Side-chain requirements of a minibinder against an acetolactate synthase small subunit

The binding site on the acetolactate synthase small subunit from Clostridiaceae poses a mixed chemical problem. An exposed strand edge offers backbone hydrogen bonds, a neighbouring helix presents nonpolar side chains, and charged residues border both. A binder must displace water from this surface without leaving polar groups buried and unpaired. All structures here are computed, and all effects on binding are estimated from them rather than measured.

Target sequence: MSRTLLAFVNNEPEVLMRVTGLLRRKGLDIKHISMGESKTPAVAYLVTTLTGENQDINQAIHQMNKLIDVYRVDEIAYGFNAEQFWALADENLTAMGPM

Starting binder sequence: NNLAGVFVKTPNGNYYFEISDDLDKEEAKKIAEETGQPEKYKRLQEALKKAADLSRSDRITAAVEIFVRLYQ

Backbone model:
Amino acid sequence: MSRTLLAFVNNEPEVLMRVTGLLRRKGLDIKHISMGESKTPAVAYLVTTLTGENQDINQAIHQMNKLIDVYRVDEIAYGFNAEQFWALADENLTAMGPM
Amino acid sequence: NNLAGVFVKTPNGNYYFEISDDLDKEEAKKIAEETGQPEKYKRLQEALKKAADLSRSDRITAAVEIFVRLYQ
Repeated sequence: MSRTLLAFVNNEPEVLMRVTGLLRRKGLDIKHISMGESKTPAVAYLVTTLTGENQDINQAIHQMNKLIDVYRVDEIAYGFNAEQFWALADENLTAMGPM
Repeated sequence: NNLAGVFVKTPNGNYYFEISDDLDKEEAKKIAEETGQPEKYKRLQEALKKAADLSRSDRITAAVEIFVRLYQ
């Protein structure tokens, strides 16, 4: 089963290493991982598409939410690409509530 | 496993990094050239190529490490 996650994180590249390590330790197969700056430079979007058992992906979501550098993790439908990211980065993060 | 990567700056000057088994390598190269980051694309592709014998997740981990080094 394949599921796509959108995380709002501190804009520091080490966050990507931390998330990647977490996913790897869970034995999840990473099909896609991306990160980019938002209009608010302190915040970045991190998107990942994972293949694995639902319970393992659910546990990874819970653990990602516990990371101090991760503000929130949403699940989004179907595939993410650069074009979708650029559209998202042009939107104001304030439209997504308290940040 | 069939991975490609891109590391570019968006038109607003923001960075974007991606590794995916769905990324079109020719499109990624075009994006890198259009945004002025062909050298970062080259280094990312070199890292993926050097890690070709690893699992998909391990190749992605290697590429993420290169991204952190290139971020500066």

In the starting model, the second strand of the 72-residue binder pairs with target Ile33, Met35 and Glu37, while its third helix lies across target Pro13, Leu16 and Met17. Each trial mutates the working design, meaning the best so far, and is compared with it. Residues belong to the binder unless identified as the target's.

Trial 1 introduces Tyr16Asp/Phe17Met/Tyr71Arg. On the second strand, Tyr16 contacts target Ser34, Ala82 and Phe85, and Phe17 touches target Leu16 while pairing with the backbone of target Met35. On the third helix, Tyr71 rests on target Pro13. The combination is predicted to be severely damaging. No reliable bound arrangement emerges, so the cause cannot be assigned, although removing three interface rings while adding two charges plausibly sacrifices nonpolar packing.

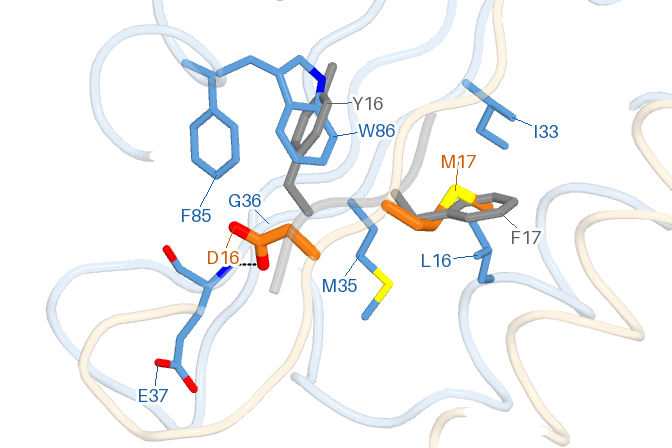
Tyr16Asp and Phe17Met near target Leu16, Met35 and Phe85, with old side chains in gray, new ones in orange and target residues in blue. In every panel, a dashed line is a polar contact in that particular model; the discussion ignores those that don't recur across predictions.

Trial 2 tests Tyr15Trp/Tyr16His. Tyr15 lies along target Met35, Gly36 and Glu37 and hydrogen-bonds to target Asn11, while Tyr16 has the contacts just described. The pair is predicted to be tolerated, without a gain, and is not retained. Trp15 covers the same stretch of strand but lacks the bond to target Asn11. His16 hydrogen-bonds to target Tyr45 and touches target Trp86, so gains and losses may cancel.

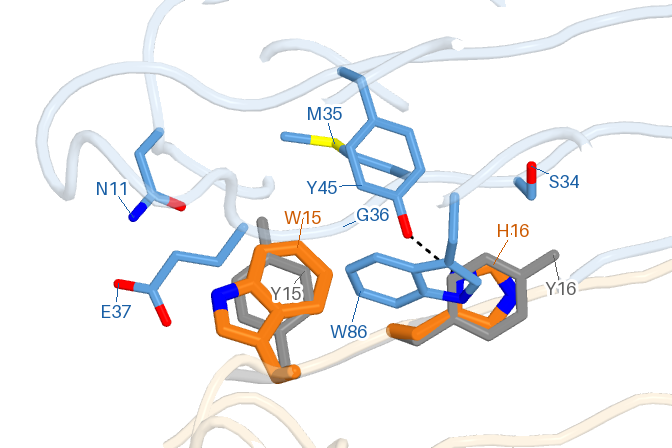
Tyr15Trp and Tyr16His with target Asn11, Glu37, Tyr45 and Trp86.

Trial 3 places Thr61Ala/Phe67Tyr in the third helix, where Thr61 grazes target Thr20 and Arg24, and Phe67 sits against target Pro13 and Leu16. Predicted affinity falls sharply. The binder cannot be placed with confidence. An added hydroxyl in a nonpolar contact is one possible cause, but the alanine may also contribute.

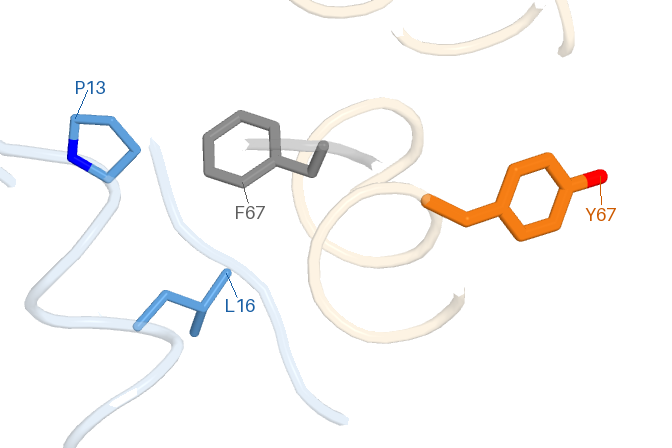
Phe67Tyr, laid onto the earlier design's pose, beside target Pro13 and Leu16.

Trial 4, Tyr15Phe/Tyr71Met, alters the tyrosines that bond to target Asn11 and cover target Pro13, respectively. Predicted affinity is essentially unchanged, and the starting sequence remains the working design. Phe15 loses that hydrogen bond but still lies along the target strand, and Met71 still reaches the proline. Neither hydroxyl therefore appears essential.

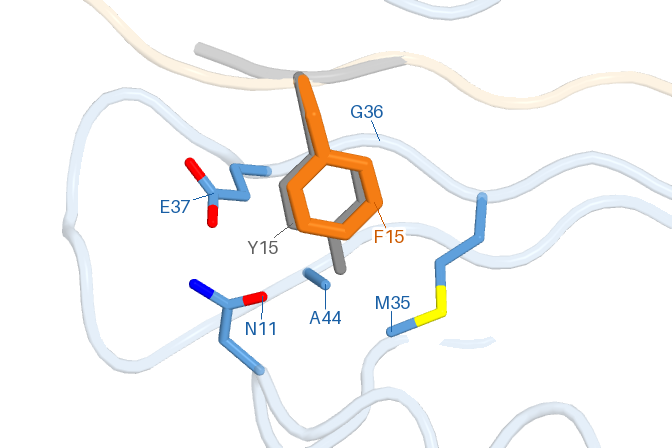
Tyr15Phe with target Asn11, Met35, Gly36 and Glu37.

Trial 5 examines Tyr15Trp/Ser57Thr. Tyr15 covers the target strand, whereas Ser57, early in the third helix, only brushes target Leu28, Asp29 and Ile30. These mutations are predicted to stabilize the complex, and both enter the working design. Trp15 keeps the strand contacts and here bonds to target Asn11. Thr57 presses against target Arg24 and Ile30 and hydrogen-bonds to the backbone of target Leu28 and Ile30, although Glu18 loses its bond to target His32. Threonine's extra methyl may both fill space and orient its hydroxyl. Because the pair containing Trp15 in trial 2 is neutral, Thr57 is the likelier contributor, but it is not tested alone.

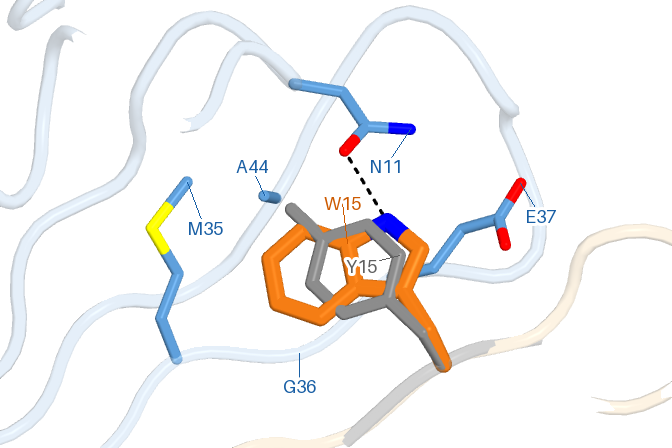
Tyr15Trp with target Asn11, Met35, Gly36 and Glu37.

Trial 6 makes Tyr16Leu/Glu18His on the second strand. Tyr16 now touches target Ser34, Ala82, Phe85 and Trp86, and Glu18 meets target His32 and Ser34. The change is predicted to be neutral and is set aside. Leu16 retains only target Phe85, but His18 bonds to target Ser34 and reaches target Phe80. Elsewhere, Asp22 engages target His32 and Ile31 meets target Trp86, perhaps compensating for the missing ring.

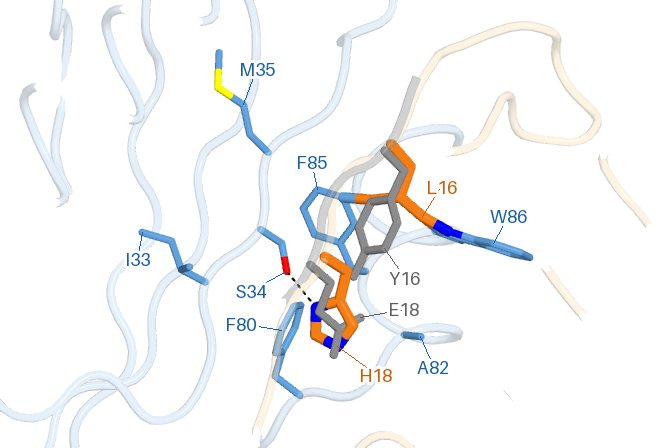
Tyr16Leu and Glu18His among target Ser34, Phe80, Phe85 and Trp86.

Trial 7 introduces Tyr16Phe/Ile60Phe/Tyr71Phe. Tyr16 faces the target helix bearing Phe85 and Trp86, while on the binder's third helix Ile60 contacts target Ile30 and Tyr71 contacts target Pro13. The set is predicted to destabilize the complex greatly. There is no dependable model to inspect. Two mutations merely remove a hydroxyl, so crowding by the larger side chain at position 60 is a reasonable but unproven explanation.

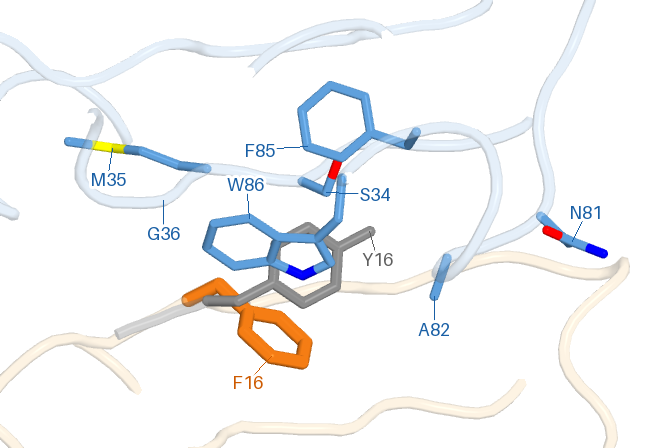
Tyr16Phe near target Ser34, Ala82, Phe85 and Trp86.

Trial 8 tests Asn14Arg/Tyr71Met. Asn14, on the second strand, hydrogen-bonds through its backbone to target Glu37, and Tyr71 covers target Pro13. Predicted affinity rises, and both mutations are carried forward. Arg14 extends along target Glu37 and Lys39, bonds to the backbone of target Ala89 and forms a salt bridge with target Glu91. Met71 preserves the proline contact, Val8 gains one with target Trp86, and Trp15 loses its bond to target Asn11. Since Met71 also appears in the neutral trial 4, the gain probably comes from a long cationic side chain reaching an acidic patch.

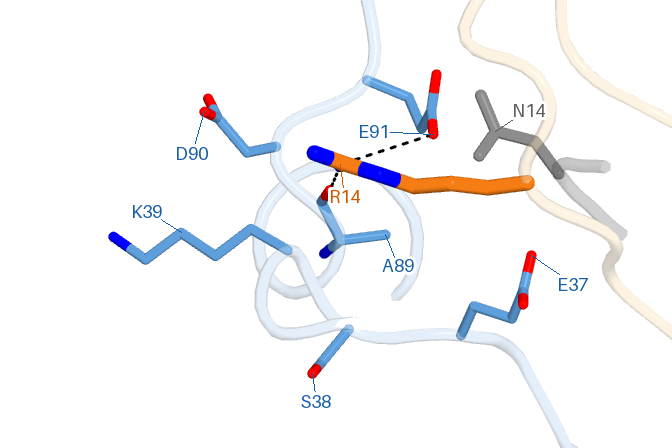
Asn14Arg with target Glu37, Lys39, Ala89 and Glu91.

Trial 9 applies Arg14Tyr/Ile19Tyr. Arg14 holds the salt bridge to target Glu91, and Ile19 pairs with target Ile33 through the backbone. The result is a steep fall in predicted affinity. Tyr14 engages only target Glu37, Tyr19 adds nothing to the backbone pairing, and Trp15 loses contact with target Gly36. Loss of the charge pair is a likely cost, though a bulky ring at position 19 could also disturb the binder.

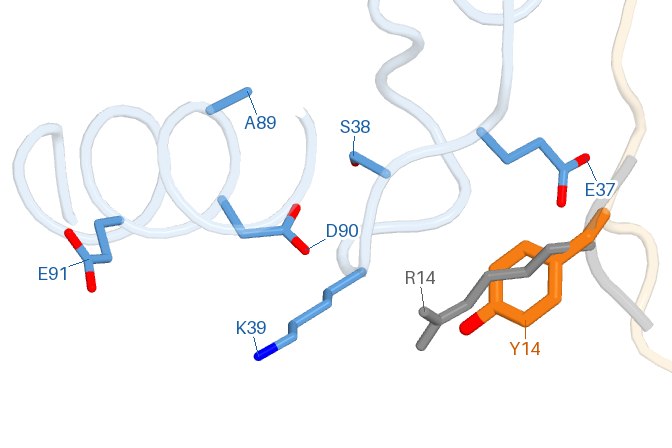
Arg14Tyr with target Glu37, Lys39, Ala89 and Glu91.

Trial 10 combines Phe17Val/Arg56Trp. Phe17 touches target Leu16. Arg56, on the third helix, forms a salt bridge with target Asp29, bonds to the backbone of target Ile30 and lies against target Ile30 and Lys31. The pair is predicted to be highly damaging. Val17 stays paired with target Met35 and contacts it in place of target Leu16. Trp56 keeps the backbone bond but loses the salt bridge, and Thr57 disengages from target Ile30. Disruption of this polar cluster may explain much of the effect.

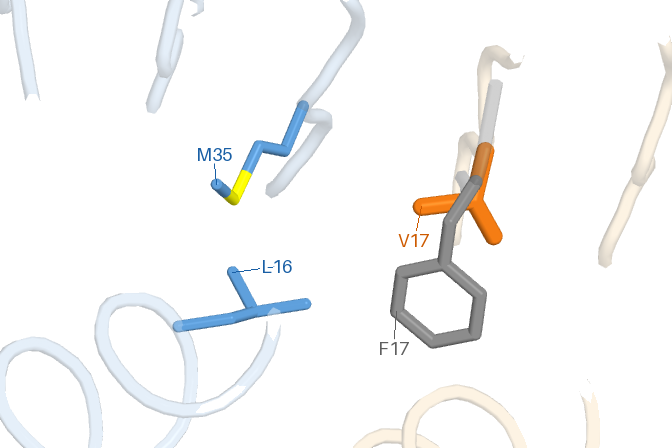
Phe17Val beside target Leu16 and Met35.

Trial 11, Arg14Leu/Phe67Leu, replaces the arginine that reaches target Glu91 and the ring that covers target Pro13 and Leu16. It is predicted to destabilize the complex. Leu14 touches only target Glu37, and Leu67 makes no persistent target contact. Tyr16 and Phe17 gain some packing along the target strand, but apparently too little to offset the lost charge at one position and the shorter reach at the other.

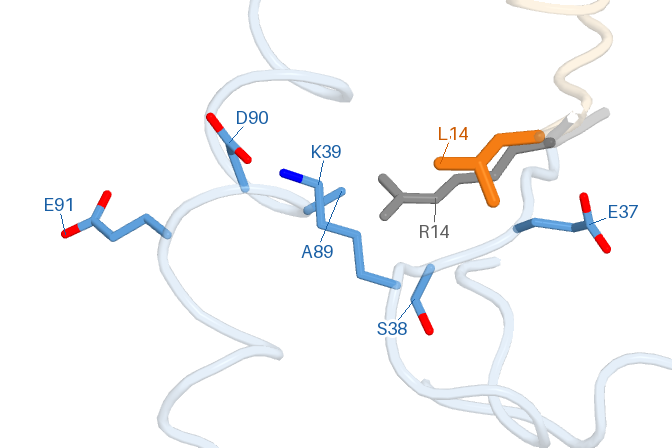
Arg14Leu near target Glu37, Lys39, Asp90 and Glu91.

Trial 12 makes Arg56Ser/Val68Gln in the third helix. Arg56 pairs with target Asp29, and Val68 sits on target Pro13 and Met17. Predicted affinity falls. Ser56 scarcely reaches target Asp29 and Ile30, whereas Gln68 keeps the valine's partners. Arg14 gains a salt bridge to target Asp90. As in trial 10, losing Arg56 is a plausible cause, although a polar amide on a nonpolar patch may add a penalty.

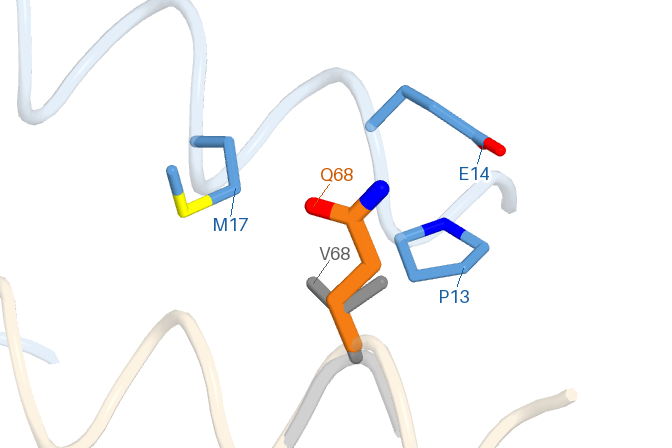
Val68Gln beside target Pro13, Glu14 and Met17.

Trial 13 introduces Tyr16Arg/Phe17Leu/Thr61Val. Tyr16 contacts target Ser34, Phe85 and Trp86, Phe17 meets target Leu16, and Thr61 skims target Thr20 and Arg24. The combination is predicted to be advantageous and becomes the working design. Arg16 lies against target Trp86, possibly as a cation–π contact. Leu17 keeps the backbone pairing without touching target Leu16, so that contact appears dispensable. Val61 settles onto target Thr20 and Arg24, suggesting that a methyl suits this spot better than a hydroxyl. Asn12 and Arg14 also gain bonds to target Asp90. The credit cannot be divided among the three mutations.

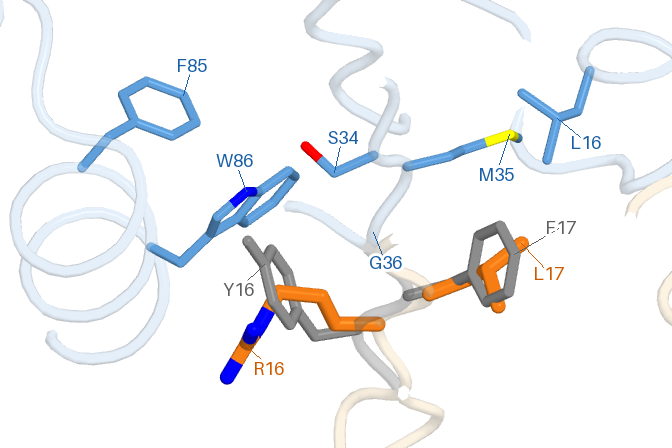
Tyr16Arg and Phe17Leu with target Leu16, Met35, Phe85 and Trp86.

Trial 14 tests Leu48Ala/Gln72Asn. Leu48, in the second helix, has no lasting contact with the target, and the terminal Gln72 lightly touches target Glu14. The pair is predicted to destabilize the complex severely. No binding mode is well defined, and the earlier contacts do not explain the loss. Leu48 may support the binder's own fold.

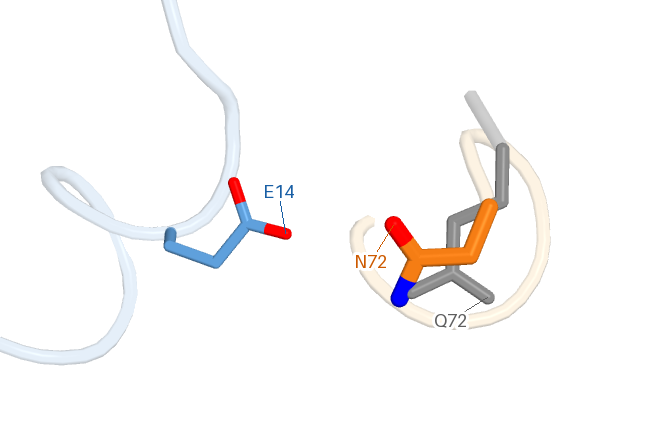
Gln72Asn near target Glu14.

Trial 15 examines Ala47Glu/Gln72Asn. Ala47 is also in the second helix and off the interface, while Gln72 lies at the edge of target Glu14. This pair is predicted to be damaging. Neither new residue gains a target contact, but Phe67 loses target Pro13 and Arg16 picks up target Gly36, suggesting an indirect shift. Gln72Asn is shared with trial 14 and could contribute to both results.

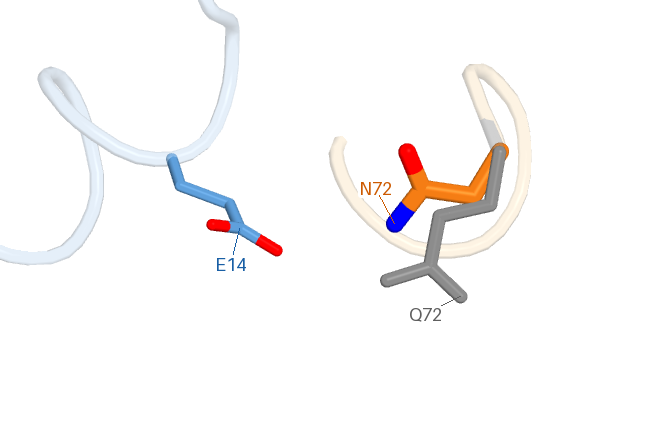
Gln72Asn and the neighbouring target Glu14.

Trial 16 applies Asn12Asp/Met71Tyr. Asn12, in the loop between the first two strands, hydrogen-bonds to the side chain and backbone of target Asp90, and Met71 rests on target Pro13. Predicted affinity falls steeply. Tyr71 keeps the proline contact, but Asp12 and Thr10 both lose target Asp90, and Arg14 loses its bond to that residue's backbone. Because earlier working designs accommodate Tyr71, repulsion between the two aspartates is the more probable cause.

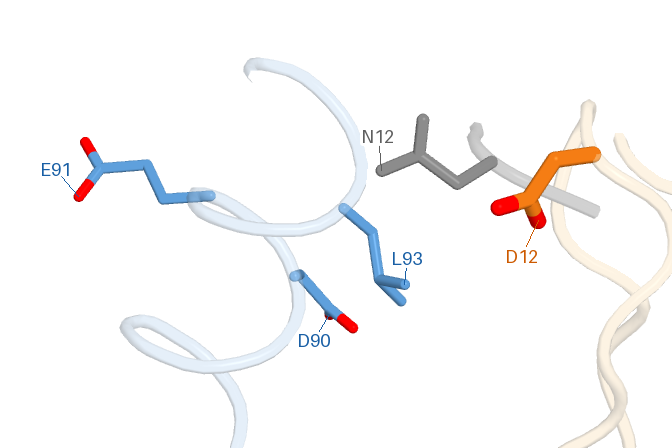
Asn12Asp near target Asp90, Glu91 and Leu93.

The best design overall is that of trial 13, which carries Asn14Arg/Tyr15Trp/Tyr16Arg/Phe17Leu/Ser57Thr/Thr61Val/Tyr71Met. Its interface is modelled with confidence, and it is predicted to bind far better than the starting design.

Final binder sequence: NNLAGVFVKTPNGRWRLEISDDLDKEEAKKIAEETGQPEKYKRLQEALKKAADLSRTDRIVAAVEIFVRLMQ

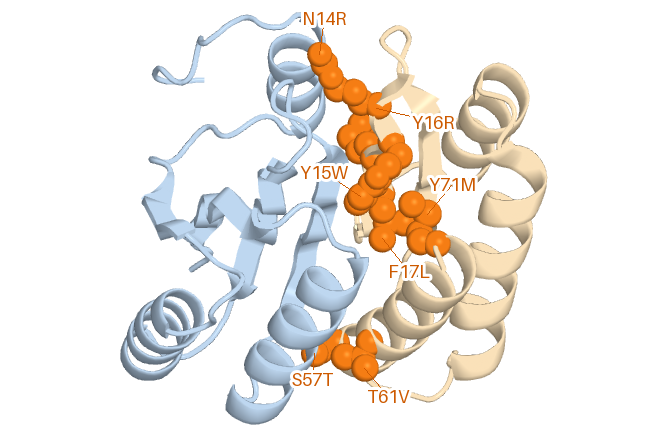
The whole final complex, with the target in pale blue, the binder in pale orange and the side chains that differ from the start as orange spheres.

The predictions favor a binder that pairs its backbone at positions 15, 17, 19 and 21 with target Glu37, Met35, Ile33 and Lys31, respectively, and has polar anchors near both ends of that strand. At one end, Thr10, a neutral amide at 12 and arginine at 14 engage the acidic patch around target Asp90. At the other, Arg56 and Asp58 pair with target Asp29 and Arg24, while Thr57 bonds to the target backbone. The third helix is best served by compact nonpolar side chains at 60, 61, 64 and 68 and phenylalanine at 67, covering the target from Ile30 across to Pro13.

The models allow more freedom elsewhere: several aromatic rings at 15, varied side chains at 16, phenylalanine or leucine at 17, and methionine or tyrosine at 71. They disfavor variants that place an acid at 12, remove arginine from 14 or 56, enlarge 19 or 60, replace Phe67 or trim Leu48. Each of these cautions is an inference from mutations made in combination.